# Fitting a minibinder to an acidic site on a phage LZ1 protein

This site asks a binder to handle two kinds of chemistry at once: carboxylates that are costly to strip of water, and aromatic rings that favor burial. The target is the uncharacterized 8.8 kDa protein in the frd-Gp32 intergenic region of Enterobacteria phage LZ1. All structures and shifts in binding here come from computation, not experiment.

Target sequence: MAKVDIDIVDFEYIEEIIRNRYPELSITSVQDSKFWSIQIVVEGPLEDLTRFMANEYCDGMDSEDAEFYMGLIEQ

Starting 72-residue minibinder: RRERRLRYRRLLERALRLIIFYAGRNGIELSASREEVAGFSVDELARWLEDSGFPPKSRESAVAAHREVLAQ

This is the structural model for those sequences.
């Protein structure tokens, strides 16, 4: 099992995406963060979490920024 | 057109998240609310990012993402 600790903006949107497209992942922590973001922890199988980070979270980032966020996945 | 609303939320999430990411990396405090930033035109966003101290590359990325939001 892997996990990642990330900031998001639209919790309802992210939760819906996880529920509908990544059912093996779960949000295990939700905390208000700085300004208008929410800090969440997402846990589940490494393969699924890697797909979520690459396809949903890092979409639109240049490769250097995407590598940084992909490196946040903890096993 | 329910799919369009989902695409809008995806693009807006991405655009606003990039701003938070760059603000954190550069030690910038955000002076506007989420709702204010979401309502900016491309020109308003670009000016606000510059006034806030975002580096040029970060501004270009954030503006590009926001332009996609406004195209919806």
């Amino acid at each position: 099992m892997a996990k990642v600790d990330i900031d998001i903006v639209d919790f309802e949107y992210i939760e819906e995406i996880i529920r509908n497209r990544y059912p093996e992942l779960s949000i295990t922590s939700v905390q208000d963060s700085k300004f208008w973001s929410i800090q969440i922890v997402v846990e589940g199988p490494l393969e699924d979490l890697t797909r979520f980070m690459a396809n949903e979270y890092c979409d639109g980032m240049d490769s250097e920024d995407a590598e940084f966020y992909m490196g946040l996945i903890e096993q | 057109r329910r799919e369009r609303r989902l695409r809008y939320r995806r693009l807006l999430e991405r655009a606003l998240r990039l701003i938070i990411f760059y603000a954190g990396r550069n030690g910038i405090e955000l002076s506007a609310s989420r709702e204010e930033v979401a309502g900016f035109s491309v020109d308003e966003l670009a000016r606000w990012l510059e006034d806030s101290g975002f580096p040029p590359k970060s501004r270009e990325s954030a503006v590009a993402a926001h332009r996609e939001v406004l195209a919806q």

The binder's first helix supplies most of the interface, setting arginines against target Asp10, Glu56, Asp59 and Asp65. With the following loop and second helix, it also surrounds target Trp36. Each round is compared with the template, the best design so far.

## Round 1: Phe21 to Pro

Changing Phe21 to Pro makes predicted affinity fall sharply. The original ring rests against target Asp65, Phe68 and Tyr69, whereas the variant cannot be placed reliably. Proline removes both the ring and a backbone hydrogen-bond donor, probably disturbing the first helix.

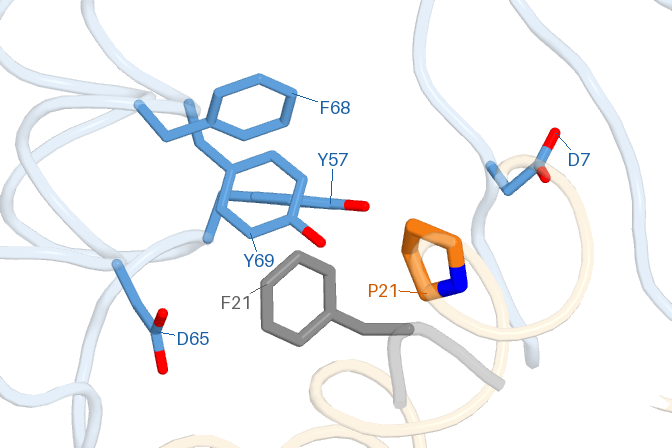
Phe21 to Pro near target Asp65, Phe68 and Tyr69, with the old side chain gray, the new one orange and target residues blue. Throughout, dashed lines are the polar contacts of just the one model drawn; only those that persist from model to model count as bonds in the text.

## Round 2: Arg9 to Ser

With Arg9 changed to Ser, predicted affinity holds about level, and the template stays. This first-helix position loses its salt bridge to target Asp10 but still touches Tyr13. Binder Arg5 gains a bridge to target Glu16, which may compensate, although some packing farther along the helix disappears.

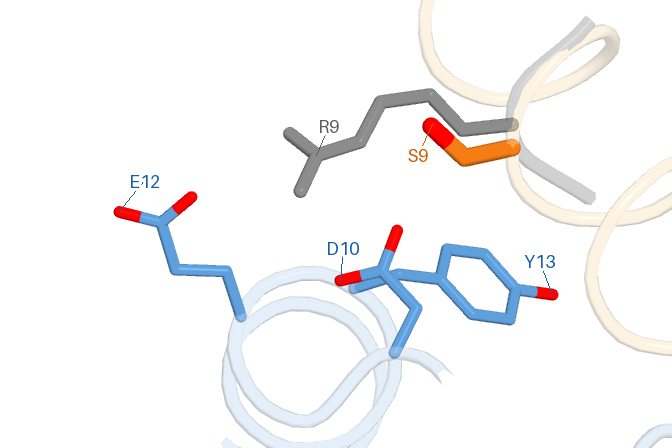
Arg9 to Ser beside target Asp10, Glu12 and Tyr13.

## Round 3: Glu13 to His, Leu30 to Met, Arg34 to Phe

Together, Glu13 to His, Leu30 to Met and Arg34 to Phe underperform badly in silico. In the template, Glu13 hydrogen-bonds to the target backbone at Val9 and Asp10, while Leu30 and Arg34 flank target Trp36. No dependable complex emerges, so the loss cannot be assigned to any one change.

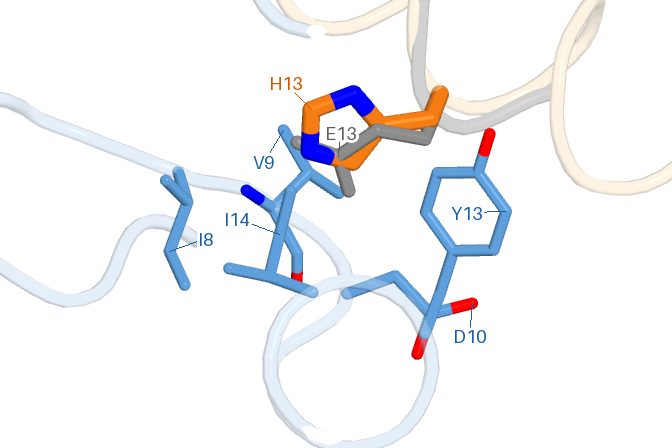
Glu13 to His among target Val9, Asp10, Tyr13 and Ile14.

## Round 4: Arg34 to Lys

Arg34 to Lys is expected to give a stronger binder, which becomes the template. From the second helix, arginine touches target Val9 and Trp36, while lysine keeps only Trp36. Its slimmer tip may fit better beside the indole while preserving charge, but the contacts alone do not explain the gain.

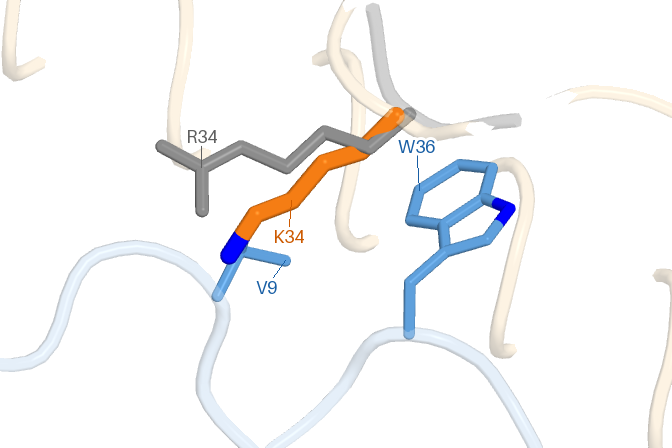
Arg34 to Lys beside target Val9 and Trp36.

## Round 5: Ile20 to His, Phe21 to Tyr, Ala23 to Phe

Combining Ile20 to His, Phe21 to Tyr and Ala23 to Phe sends predicted affinity steeply down. In the template, Ile20 meets target Trp36 and Ser37, Phe21 meets Tyr69, and Ala23 meets Phe35. The variant's placement is uncertain. Added bulk and polarity may be more than this stretch of helix can accommodate.

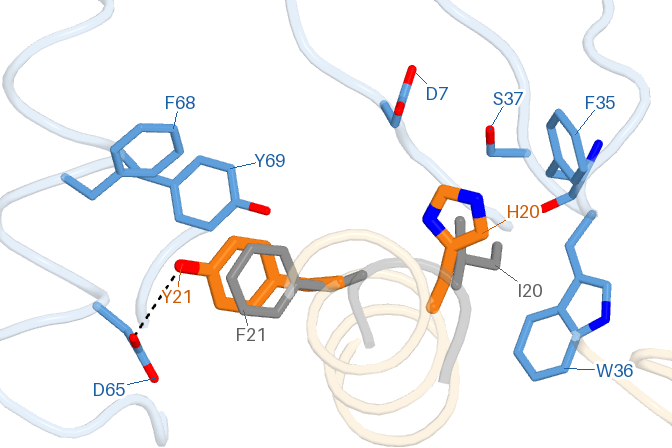
Ile20 to His and Phe21 to Tyr near target Trp36, Ser37 and Tyr69.

## Round 6: Arg9 to Ile

Arg9 to Ile underperforms the template in silico. Isoleucine retains contact with target Tyr13 but cannot pair with Asp10. Serine loses that bridge without a clear penalty, so the extra cost may come from placing a branched hydrocarbon beside acidic groups.

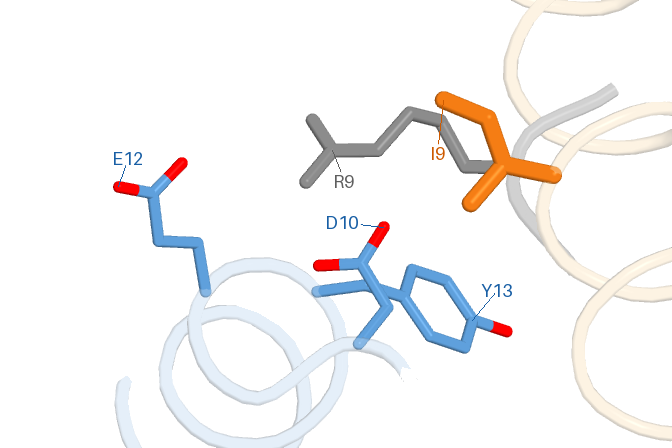
Arg9 to Ile beside target Asp10, Glu12 and Tyr13.

## Round 7: Ile20 to Val

Shortening Ile20 to Val leaves predicted affinity essentially unchanged, and the template stands. Valine keeps target Trp36 and gives up Ser37, suggesting that isoleucine's extra carbon contributes little here.

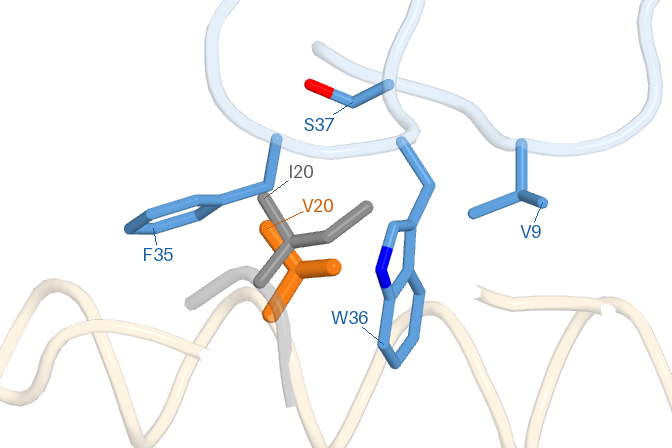
Ile20 to Val near target Phe35, Trp36 and Ser37.

## Round 8: Arg14 to Tyr, Arg17 to Trp, Ile20 to Glu

The design with Arg14 to Tyr, Arg17 to Trp and Ile20 to Glu is expected to be a much weaker binder. Position 14 trades its salt bridge with target Asp59 for contact with Met61. Position 17 loses its hydrogen bond to the target Tyr57 backbone, though tryptophan still bonds to that residue and reaches Asp7 and Tyr69. Glu20 hydrogen-bonds along target Phe35 to Ser37. These new contacts plausibly fail to repay removing positive charge and adding a carboxylate against an acidic target.

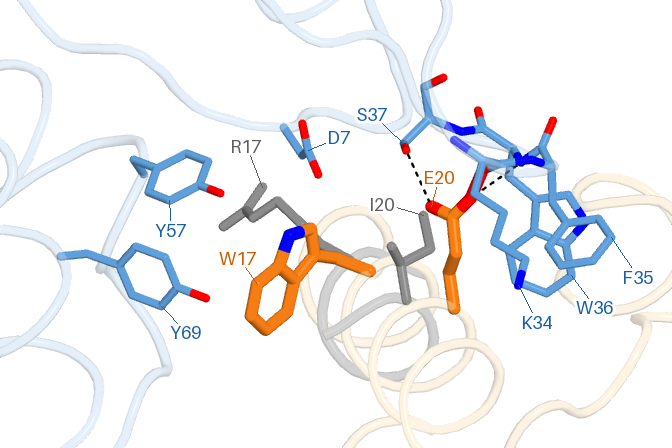
Ile20 to Glu and Arg17 to Trp near target Trp36, Ser37, Tyr57 and Tyr69.

## Round 9: Phe21 to Gln

Phe21 to Gln performs about as well as the template in silico and is not adopted in this round. Glutamine preserves contact with target Tyr69 and adds hydrogen bonds to Tyr57 and Tyr69, perhaps balancing the lost aromatic surface.

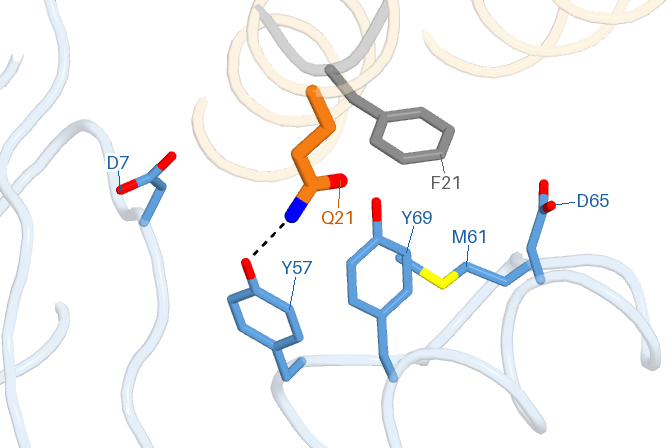
Phe21 to Gln near target Tyr57 and Tyr69.

## Round 10: Lys34 to Ile

Changing Lys34 to Ile lowers predicted affinity. Both residues lie against target Trp36, so simply touching it seems insufficient. A flexible, positively charged chain may suit the indole and its acidic surroundings better.

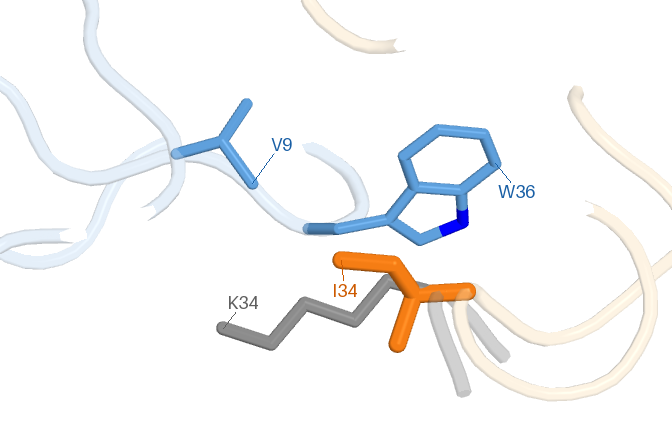
Binder Lys34 to Ile beside target Val9 and Trp36.

## Round 11: Arg9 to His

Arg9 to His yields what is expected to be a weaker binder. Again the contact with target Tyr13 survives and the Asp10 bridge goes, while binder Leu30 also loses target Phe35. New bridges from binder Arg2 and Arg5 to target Glu16 do not rescue it, so such compensation cannot fully explain why serine is tolerated.

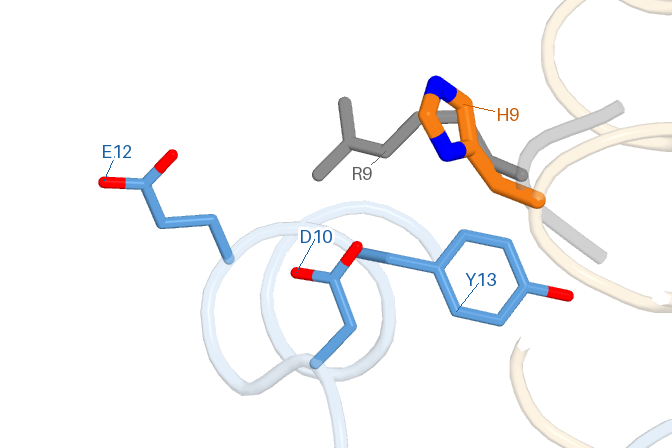
Arg9 to His beside target Asp10, Glu12 and Tyr13.

## Round 12: Ile20 to Val, Phe21 to Gln, Ser41 to Thr

With Ile20 to Val, Phe21 to Gln and Ser41 to Thr, predicted affinity rises sharply, and all three enter the template. Val20 leaves target Ser37 and nestles against target Lys34, Phe35 and Trp36. Gln21 adds hydrogen bonds to target Tyr57 and Tyr69. Loop position 41 makes no lasting contact before or after.

The first two changes are each neutral alone, so they may cooperate in seating the helix. Thr41 could also act through the fold, and its contribution is not isolated.

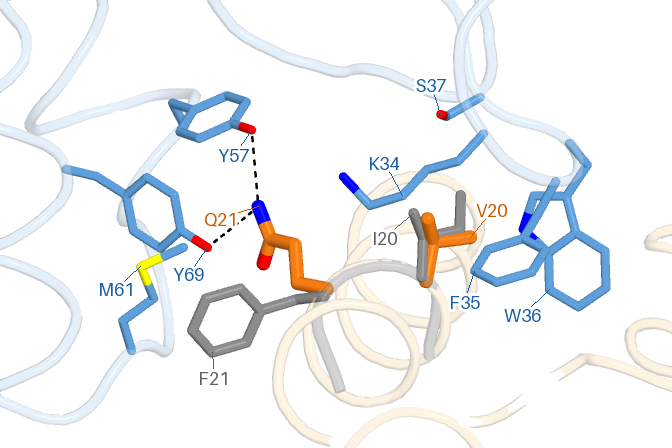
Ile20 to Val and Phe21 to Gln near target Lys34, Phe35, Trp36, Tyr57 and Tyr69.

## Round 13: Glu44 to Gln

Glu44 to Gln makes little difference to predicted affinity and is left out. Neither residue engages the target from the third helix, which fits a charge of little importance to the interface.

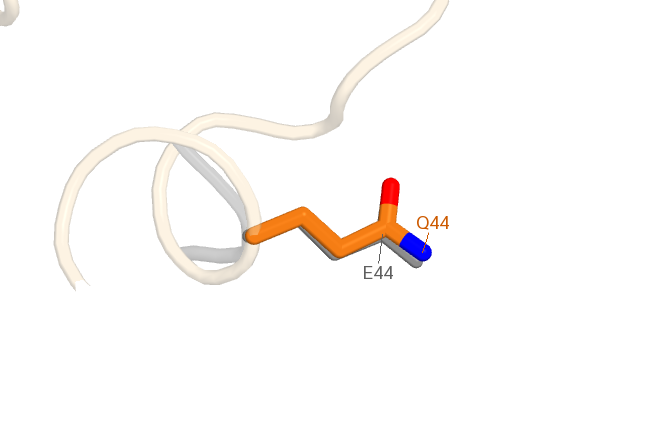
Glu44 to Gln, with no target residue close enough to draw.

## Round 14: Ala32 to Leu

Ala32 to Leu outperforms the template in silico and is carried forward. Both residues only graze target Trp36, leaving the gain unexplained by contacts. Leucine might steady the binder loop it occupies.

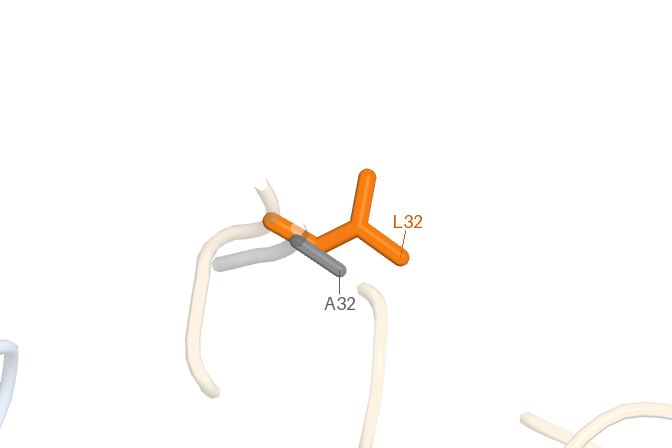
Ala32 to Leu, with no target residue close enough to draw.

## Round 15: Arg1 to Ser

Changing Arg1 to Ser raises predicted affinity, giving a new template. Neither residue holds a contact with the target, so the cause is unclear. Less charge repulsion at the arginine-rich start of the first helix is one possibility.

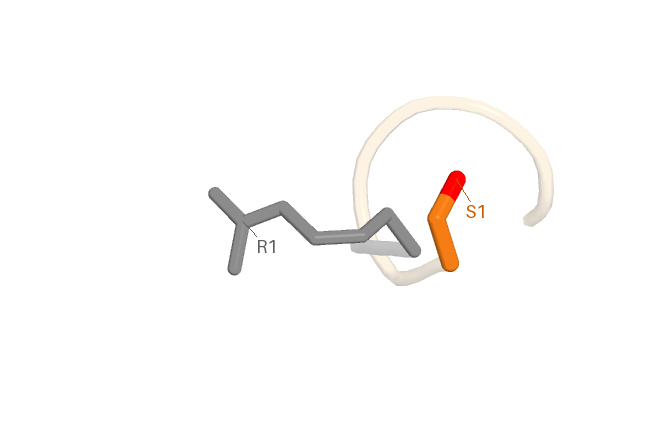
Arg1 to Ser, with no target residue in view.

## Round 16: Leu6 to Arg, Arg14 to Glu, Lys34 to Pro

Leu6 to Arg, Arg14 to Glu and Lys34 to Pro together underperform severely in silico, with no trustworthy bound arrangement. Leu6 originally just brushes target Tyr13 and Glu16. Glu14 could repel target Asp59, arginine's former partner, and Pro34 could distort the second helix beside target Trp36, but these effects cannot be separated.

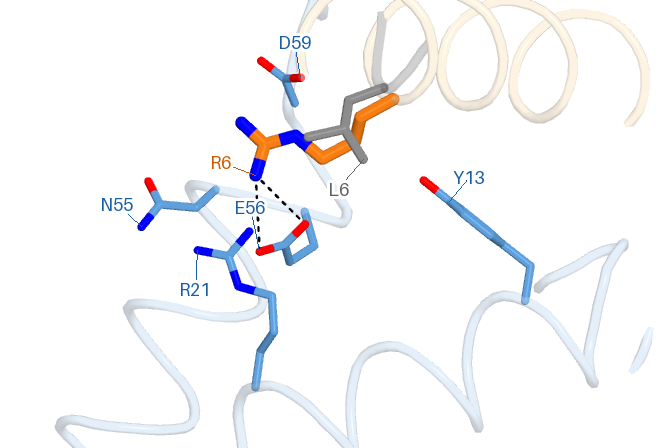
Leu6 to Arg near target Tyr13, Arg21 and Glu56, with the old binder laid onto the new pose.

## Round 17: Glu29 to Trp, Leu30 to Trp, Val37 to Met

After Glu29 to Trp, Leu30 to Trp and Val37 to Met, predicted affinity falls far below the template's. Trp29 makes fuller contact with target Phe35, Trp30 retains Phe35 and Trp36, and Met37 retains Trp36. Elsewhere, binder Arg9 loses a bridge to target Glu12, and Arg10 loses its bond to the target Asn55 backbone. The added bulk may shift the whole binder.

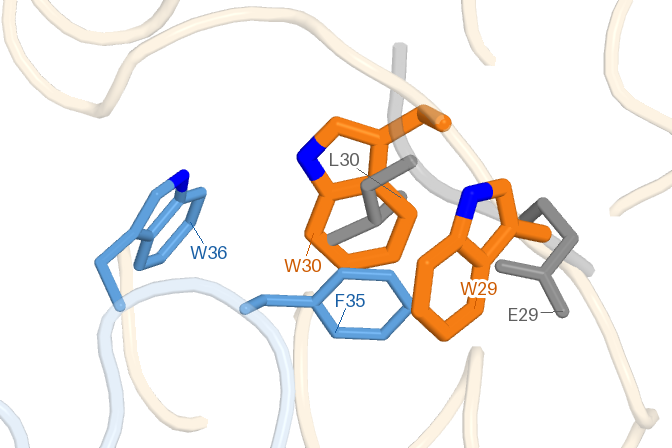
Leu30 to Trp and Glu29 to Trp beside target Phe35 and Trp36.

## What this target wants

The best design comes from round 15 and is expected to be a much stronger binder than the start. It carries Arg1 to Ser, Ile20 to Val, Phe21 to Gln, Ala32 to Leu, Arg34 to Lys and Ser41 to Thr, and its interface is modelled with confidence.

Final sequence: SRERRLRYRRLLERALRLIVQYAGRNGIELSLSKEEVAGFTVDELARWLEDSGFPPKSRESAVAAHREVLAQ

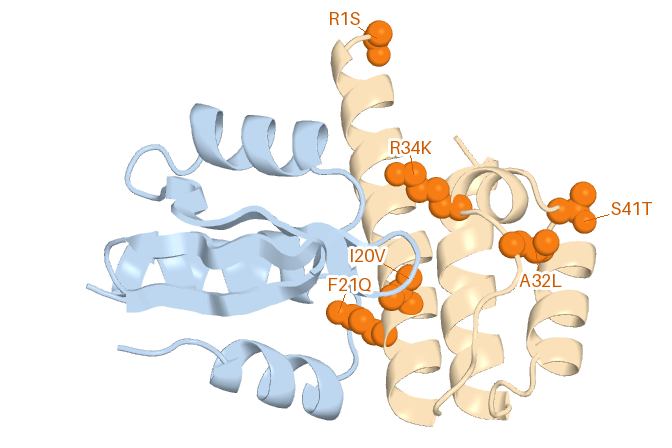
The final complex, with the target pale blue, the binder pale orange and side chains that differ from the start as orange spheres.

The predictions favor a positively charged first helix: Arg9 facing target Asp10 and Glu12, Arg10 facing Glu56 and Asp59, Arg14 facing Asp59, and Arg25 facing Asp65. Binder Glu13 and Arg17 add hydrogen bonds to the target backbone. Around target Phe35 and Trp36, the favored design uses moderate aliphatic side chains at 16, 19, 20, 30 and 37, plus lysine at 34. Gln21 bonds to target Tyr57 and Tyr69 and is favored in company with Val20 and Thr41.

The predictions disfavor proline at 21, isoleucine or histidine at 9, and isoleucine at 34. On the weaker evidence of combined changes, they also argue against acids at 14 or 20 and against crowding target Phe35 and Trp36 with large aromatic rings.